The target is tRNA s(4)U8 sulfurtransferase from Euryarchaeota.

Target sequence: MFWAHIKLFKSILIPFIMEQMKEFLLVTTPTARQFDGIWEVEWALEGEIFEIKKTKFKGVLLVKCKNAKKAANMLRDYETSAIHRVLPFDRYINTDMNLITVEATDVALPKIFKSDTFAVRCKKRGKANFKSQDIEREIGAKIVEATGAKVNLEDPDIKVIIQVIDKKTGISVLKREEIIRKDVLEEDADSF

Starting minibinder: HSRFNRFLIRFILVRIYRFLLRLWIRAYRGDDDDDDDVEDILEMFRSGRKFLRRQLRRAARRRR

Folding the sequences together gives this model.
């Protein structure tokens, strides 16, 4: 009886929980404060089904969850001290310049209109065989061609954000107000 | 204060439950390229103590 309950949990419940977590968001921290950030995510997302994964790049965390935009907003609203950025992905794909270009354009087209301004920003971590500037120009050109929207690098209405994390790439198309940047606060020097 | 003790116990139990759940999910998958080493485990606990202290101070400020 007891072993049957453990087997049922392992064979049915765990796969069901994993099936619910199909979205990703990026959380960045100072390299020295990665575990502080992990604790802040754990507490901010109380009640959610999620898994925090450390990447090979210190201070770069991935959160696998059911709803990346909801989780990102919960982190926005939570008082944090060790988190720089919170970035929900619209797509999380294998790193390939052609695939990234297609997927970023596909995400951007229904969100960017002729009256909007936009910018494409790529942050590359790892050894991918393309330059960030090349992919920014390629995606930017395709969006202009398809929408007629204008590029504004300084203060765009919409950002197309490409986060290359070695073999995987996250793509986010966000309005100015959806971008989350948080203050990293100094630690208290108080003794226990 | 007994209120701080109840607050602390609640946070600890929730975190232990979530930690155990994550361990079971990792064990079920068997696929974990980001295995923690001893140094990471120690830093995780040190960071947890700092975090908990901060939460206790935050709770004290809200009362006053």
């Amino acid at each position: 009886m007891f072993w049957a309950h453990i087997k049922l949990f392992k064979s049915i419940l765990i796969p069901f929980i994993m099936e619910q977590m199909k979205e990703f968001l990026l959380v960045t921290t100072p390299t020295a404060r990665q575990f502080d950030g992990i604790w802040e995510v754990e507490w901010a997302l109380e009640g959610e089904i999620f898994e925090i994964k450390k990447t090979k790049f210190k201070g770069v965390l991935l959160v696998k969850c059911k709803n990346a935009k909801k989780a990102a907003n919960m982190l926005r609203d939570y008082e944090t001290s060790a988190i720089h950025r919170v970035l929900p992905f619209d797509r999380y794909i294998n790193t390939d310049m052609n695939l990234i270009t297609v997927e970023a354009t596909d995400v951007a087209l229904p969100k960017i209109f002729k009256s909007d301004t936009f910018a494409v920003r790529c942050k590359k971590r790892g050894k991918a065989n393309f330059k960030s500037q090349d992919i920014e120009r390629e995606i930017g050109a395709k969006i202009v061609e398809a929408t007629g929207a204008k590029v504004n690098l300084e203060d765009p209405d919409i950002k197309v954000i490409i986060q290359v994390i070695d073999k995987k790439t996250g793509i986010s198309v966000l309005k100015r107000e959806e971008i989350i940047r948080k203050d990293v606060l100094e630690e208290d020097a108080d003794s226990f | 204060h007994s209120r701080f003790n109840r607050f602390l116990i609640r946070f600890i139990l929730v975190r232990i439950y979530r930690f155990l759940l994550r361990l079971w999910i990792r064990a079920y998958r068997g696929d974990d390229d980001d295995d923690d080493d001893v140094e990471d485990i120690l830093e995780m606990f040190r960071s947890g103590r700092k975090f908990l202290r901060r939460q206790l101070r935050r709770a004290a400020r809200r009362r006053r």

Nothing here has been assayed: all structures and effects on binding are computed predictions.

## Round 1

Is a variant with F to H at position 51 and R to M at 58 worth pursuing?

Result: No, predicted binding is worse. In the starting binder, F51 lies against target W39, E40 and W43, and R58 forms a salt bridge with target E79. The variant cannot be placed reliably, so losing either interaction may be responsible.

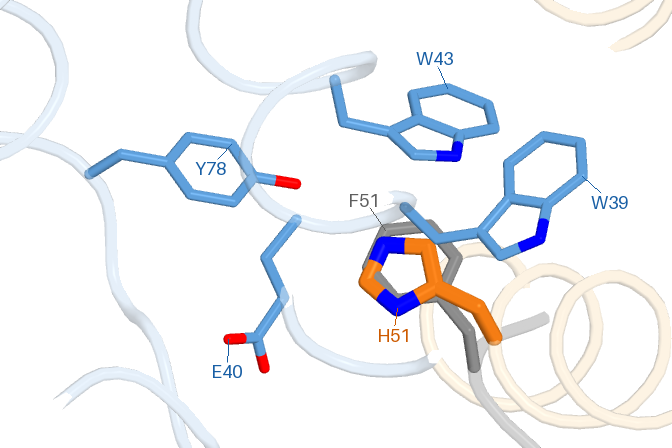
F to H at position 51 near target W39, E40 and W43, with the old side chain gray, the new orange and target residues blue. Only one of the repeated predictions is pictured each time, with dashes for its possible hydrogen bonds; the text follows the consensus of the predictions, so the two can differ.

## Round 2

Would skipping Y to F at position 28 and R to K at 54 mean missing a better binder?

Result: Yes, predicted binding improves, making this the running best. The ring at 28 keeps target K10 and trades I14 and P15 for I6. Position 54 exchanges a positive neighbor, target R33, for a hydrogen bond to S81, plausibly easing repulsion, though neither mutation is tried alone.

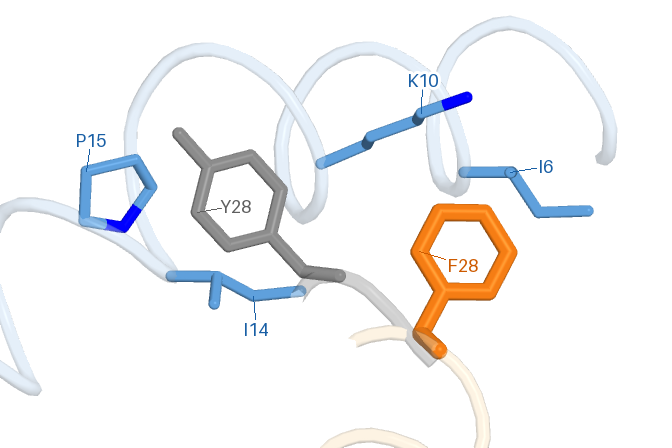
Y to F at position 28 near target I6, K10, I14 and P15.

## Round 3

Which ranks higher, the running best or a variant with L to R at position 23 and S to A at 47?

Result: The variant is predicted to bind far more strongly and is carried forward. Binder A47 loses serine's hydrogen bonds but rests against target F35 and D36, while binder R23 approaches the like-charged target K54. Neither obviously explains the gain, which may come from a shifted pose that brings binder F4, F7 and L8 onto target W43.

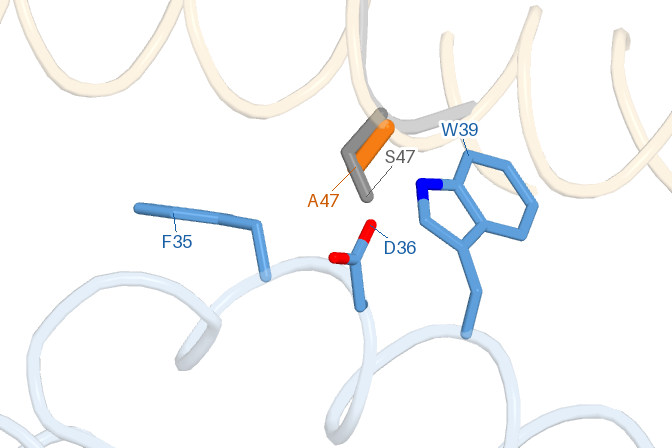
S to A at position 47 near target F35, D36 and W39.

## Round 4

What is the effect of F to L at position 11 and K to R at 50?

Result: Strongly negative, the model predicts. Binder F11 touches target W39, E42, W43 and E46, whereas the smaller leucine reaches only W43. The binder moves, and its residues 50 and 15 lose salt bridges to target E187 and E42, respectively.

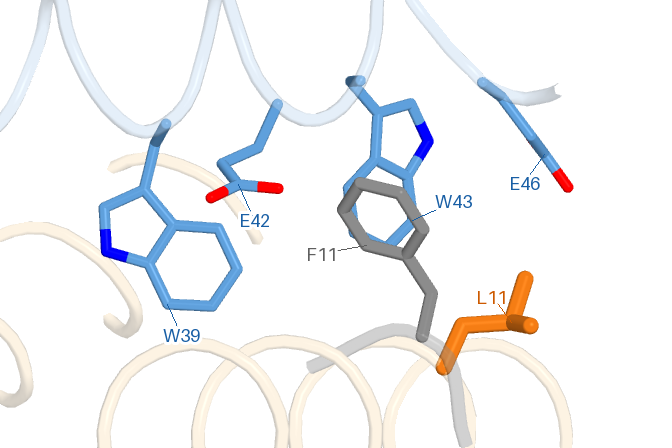
F to L at position 11 near target W39, E42, W43 and E46.

## Round 5

True or false: I to R at position 16, L to K at 20, D to T at 36 and E to M at 43 would together cost binding?

Result: False; predicted binding rises, giving a new running best. In a shifted pose, binder R16 moves from target W39 to W43 and E46. Position 20, previously unengaged, lies along target W39 and W43 and pairs with E42 and E46. Lysine's hydrocarbon stem and positive tip probably suit this aromatic, acidic patch.

Binder L13, Y17 and L21 also reach the tryptophans, as F4, F7 and L8 leave target W43. Position 43 stays on target F35, and 36 still has no lasting contact. No single mutation can take the credit.

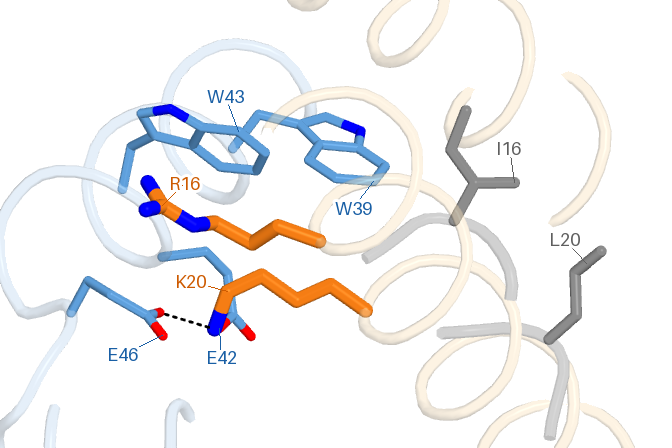
L to K at position 20 and I to R at 16 near target W39, E42, W43 and E46, with the old binder overlaid on the new pose.

## Round 6

Is it worth pursuing L to V at position 13, R to H at 16, A to I at 47 and K to E at 50?

Result: No, predicted binding is far worse, with no dependable pose. Glutamate at 50 may repel target D36 and E187, the lysine's partners, and isoleucine may crowd target F35. The other two mutations alter residues touching target W43.

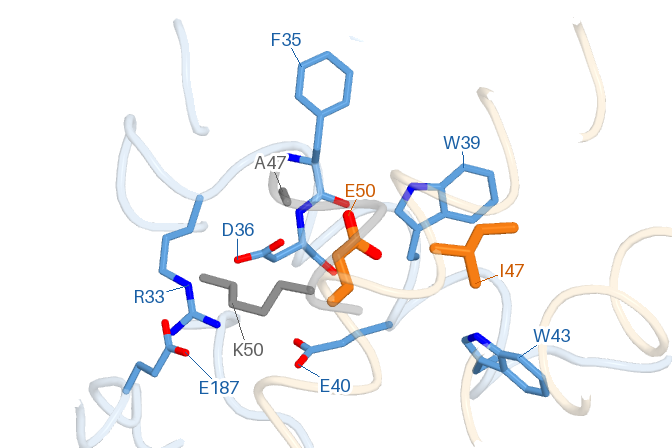
K to E at position 50 and A to I at 47 near target F35, D36 and E187.

## Round 7

Would dropping M to L at position 43 and R to K at 57 mean missing a better binder?

Result: No, predicted binding is about the same, so the running best stays. Leucine, hydrophobic like methionine, still covers target F35. Position 57 loses its salt bridge to target D188, suggesting that pairing matters little.

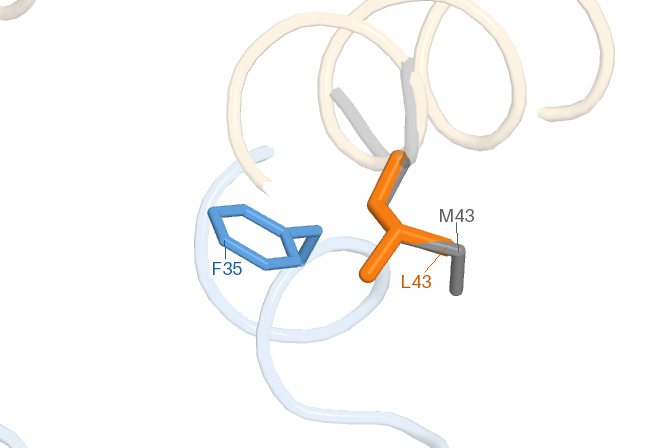
M to L at position 43 near target F35.

## Round 8

Which ranks higher, the running best or a variant with L to N at position 21 and F to D at 51?

Result: The running best is predicted to bind far more strongly. Both original side chains touch target W39, and F51 also meets target E40 and W43. The variant's placement is uncertain, but polar replacements probably suit the tryptophans poorly.

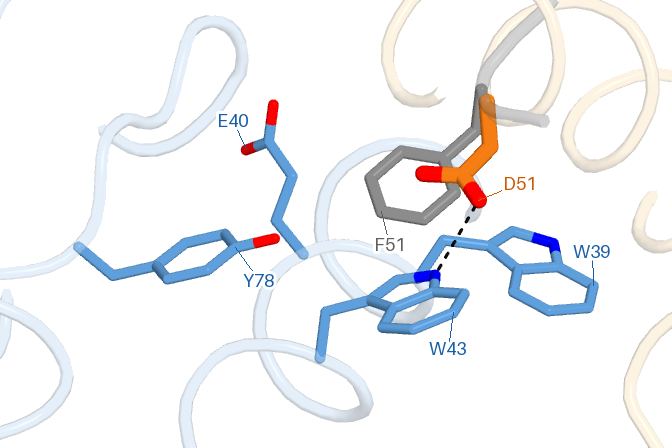
F to D at position 51 near target W39, E40 and W43.

## Round 9

What is the effect of R to K at position 58 and R to D at 64?

Result: Neutral, as modelled, and neither is kept. Lysine preserves the salt bridge to target E79, and position 64 stays unengaged. Binder F28 and Q55 lose contacts with target F35 and Y78, respectively, at no evident cost.

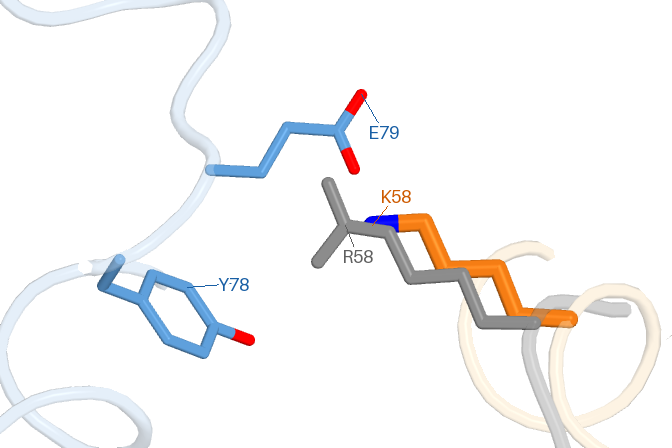
R to K at position 58 near target Y78 and E79.

## Round 10

True or false: L to F at position 13, R to Y at 23, A to N at 47 and R to I at 53 would cost binding?

Result: True; predicted binding falls sharply, and no clear pose emerges. Positions 23 and 53 have little or no contact to lose, so larger side chains at 13 and 47, beside target W43 and F35, are the likelier causes.

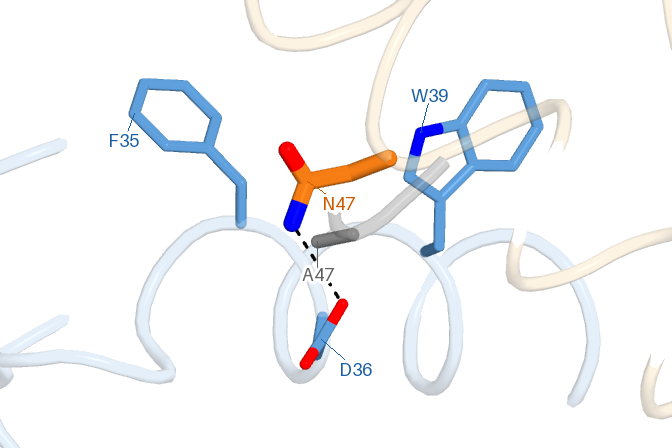
A to N at position 47 near target F35, D36 and W39.

## Round 11

Should we pursue Y to F at position 17, L to Q at 21, R to L at 49 and Q to W at 55?

Result: No, predicted binding is much worse. Binder Y17 and L21 normally touch target W39, Q55 meets target W43 and hydrogen-bonds to Y78, and binder R49 is free. Without a trustworthy structure of the variant, the cause stays open.

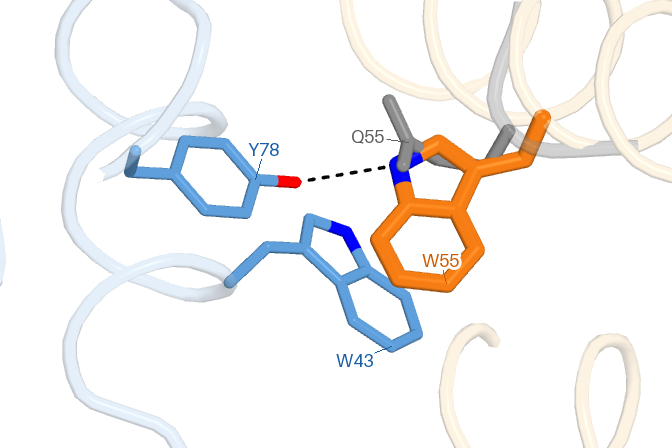
Q to W at position 55 near target W43 and Y78.

## Round 12

Would we miss a better binder by skipping L to R at position 13, K to G at 20, L to T at 21 and K to R at 50?

Result: No, predicted binding declines steeply. The pose changes, and positions 13, 20 and 21 all release the patch around target W39 and W43. Binder R50 retains its salt bridges, so the first helix's losses probably dominate.

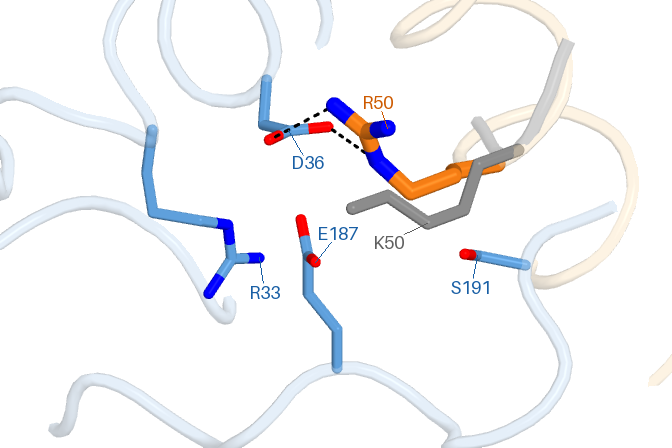
K to R at position 50 near target R33, D36 and E187.

## Round 13

Which ranks higher, the running best or a variant with R to K at position 23 and R to E at 57?

Result: Neither; predicted binding is similar, and the running best stands. Position 23 goes from grazing target E42 to a salt bridge, while 57 loses its bridge to target D188. The changes may cancel, or both may be minor.

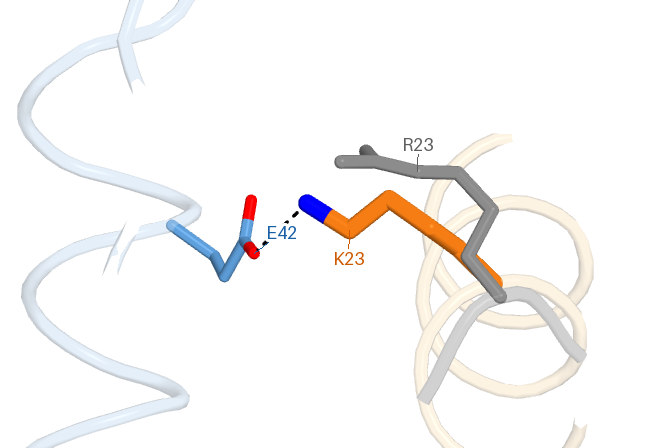
R to K at position 23 near target E42.

## Round 14

What is the effect of R to H at position 23, D to F at 40, M to I at 44 and F to R at 51?

Result: Strongly negative in the prediction, with the pose unresolved. Binder D40 normally pairs with target K54, M44 nestles against target F35, I38 and W39, and binder F51 covers both tryptophans. Disturbing these probably outweighs changing the marginal position 23.

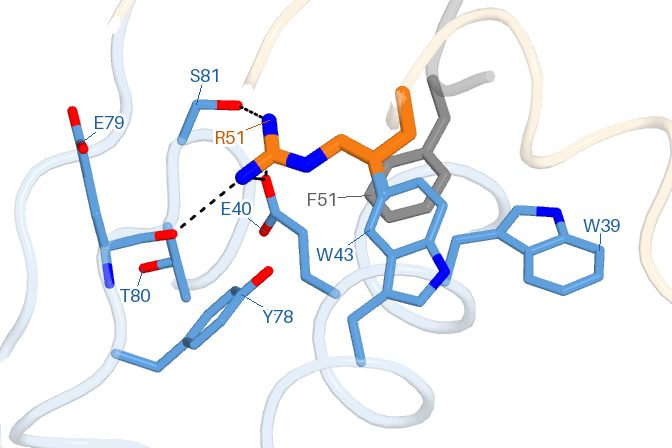
F to R at position 51 near target W39, E40, W43 and E79.

## Round 15

True or false: N to L at position 5 and R to K at 58 would cost binding?

Result: False; predicted binding holds about level, and neither is adopted. Position 5 remains off the interface and lysine again pairs with target E79, although binder Q55 loses its hydrogen bond to target Y78.

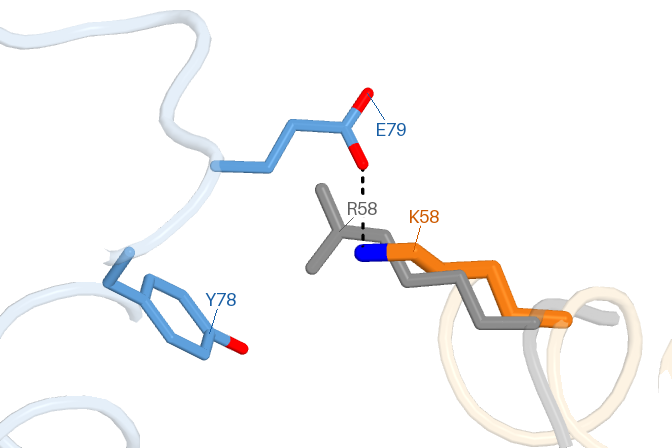
R to K at position 58 near target Y78 and E79.

## What the predictions favor

The best design combines the mutations of rounds 2, 3 and 5 and is predicted to bind far better than the start.

Final sequence: HSRFNRFLIRFILVRRYRFKLRRWIRAFRGDDDDDTDVEDILMMFRAGRKFLRKQLRRAARRRR

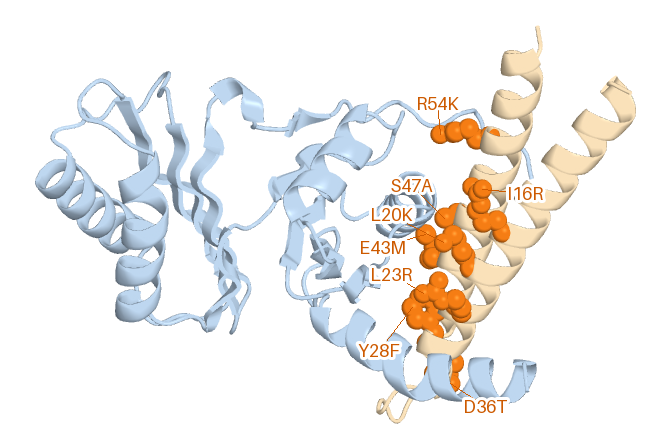
The final complex, with the target pale blue, the binder pale orange and side chains that differ from the start as orange spheres.

The predictions favor two helices covering target F35, W39 and W43. On the binder, that means hydrophobic or aromatic side chains at 13, 17, 21, 44 and 51, methionine or leucine at 43, and a small alanine at 47. Around this core, positive residues at 16, 20, 50 and 58 meet the target's acidic side chains, while binder D40 pairs with target K54. Positions 5, 57 and 64 appear tolerant.

Because the mutations come in groups, the cautions are inferences: avoid polar replacements at 21 and 51, bulk at 47, negative charge at 50, and removing the long side chain at 20.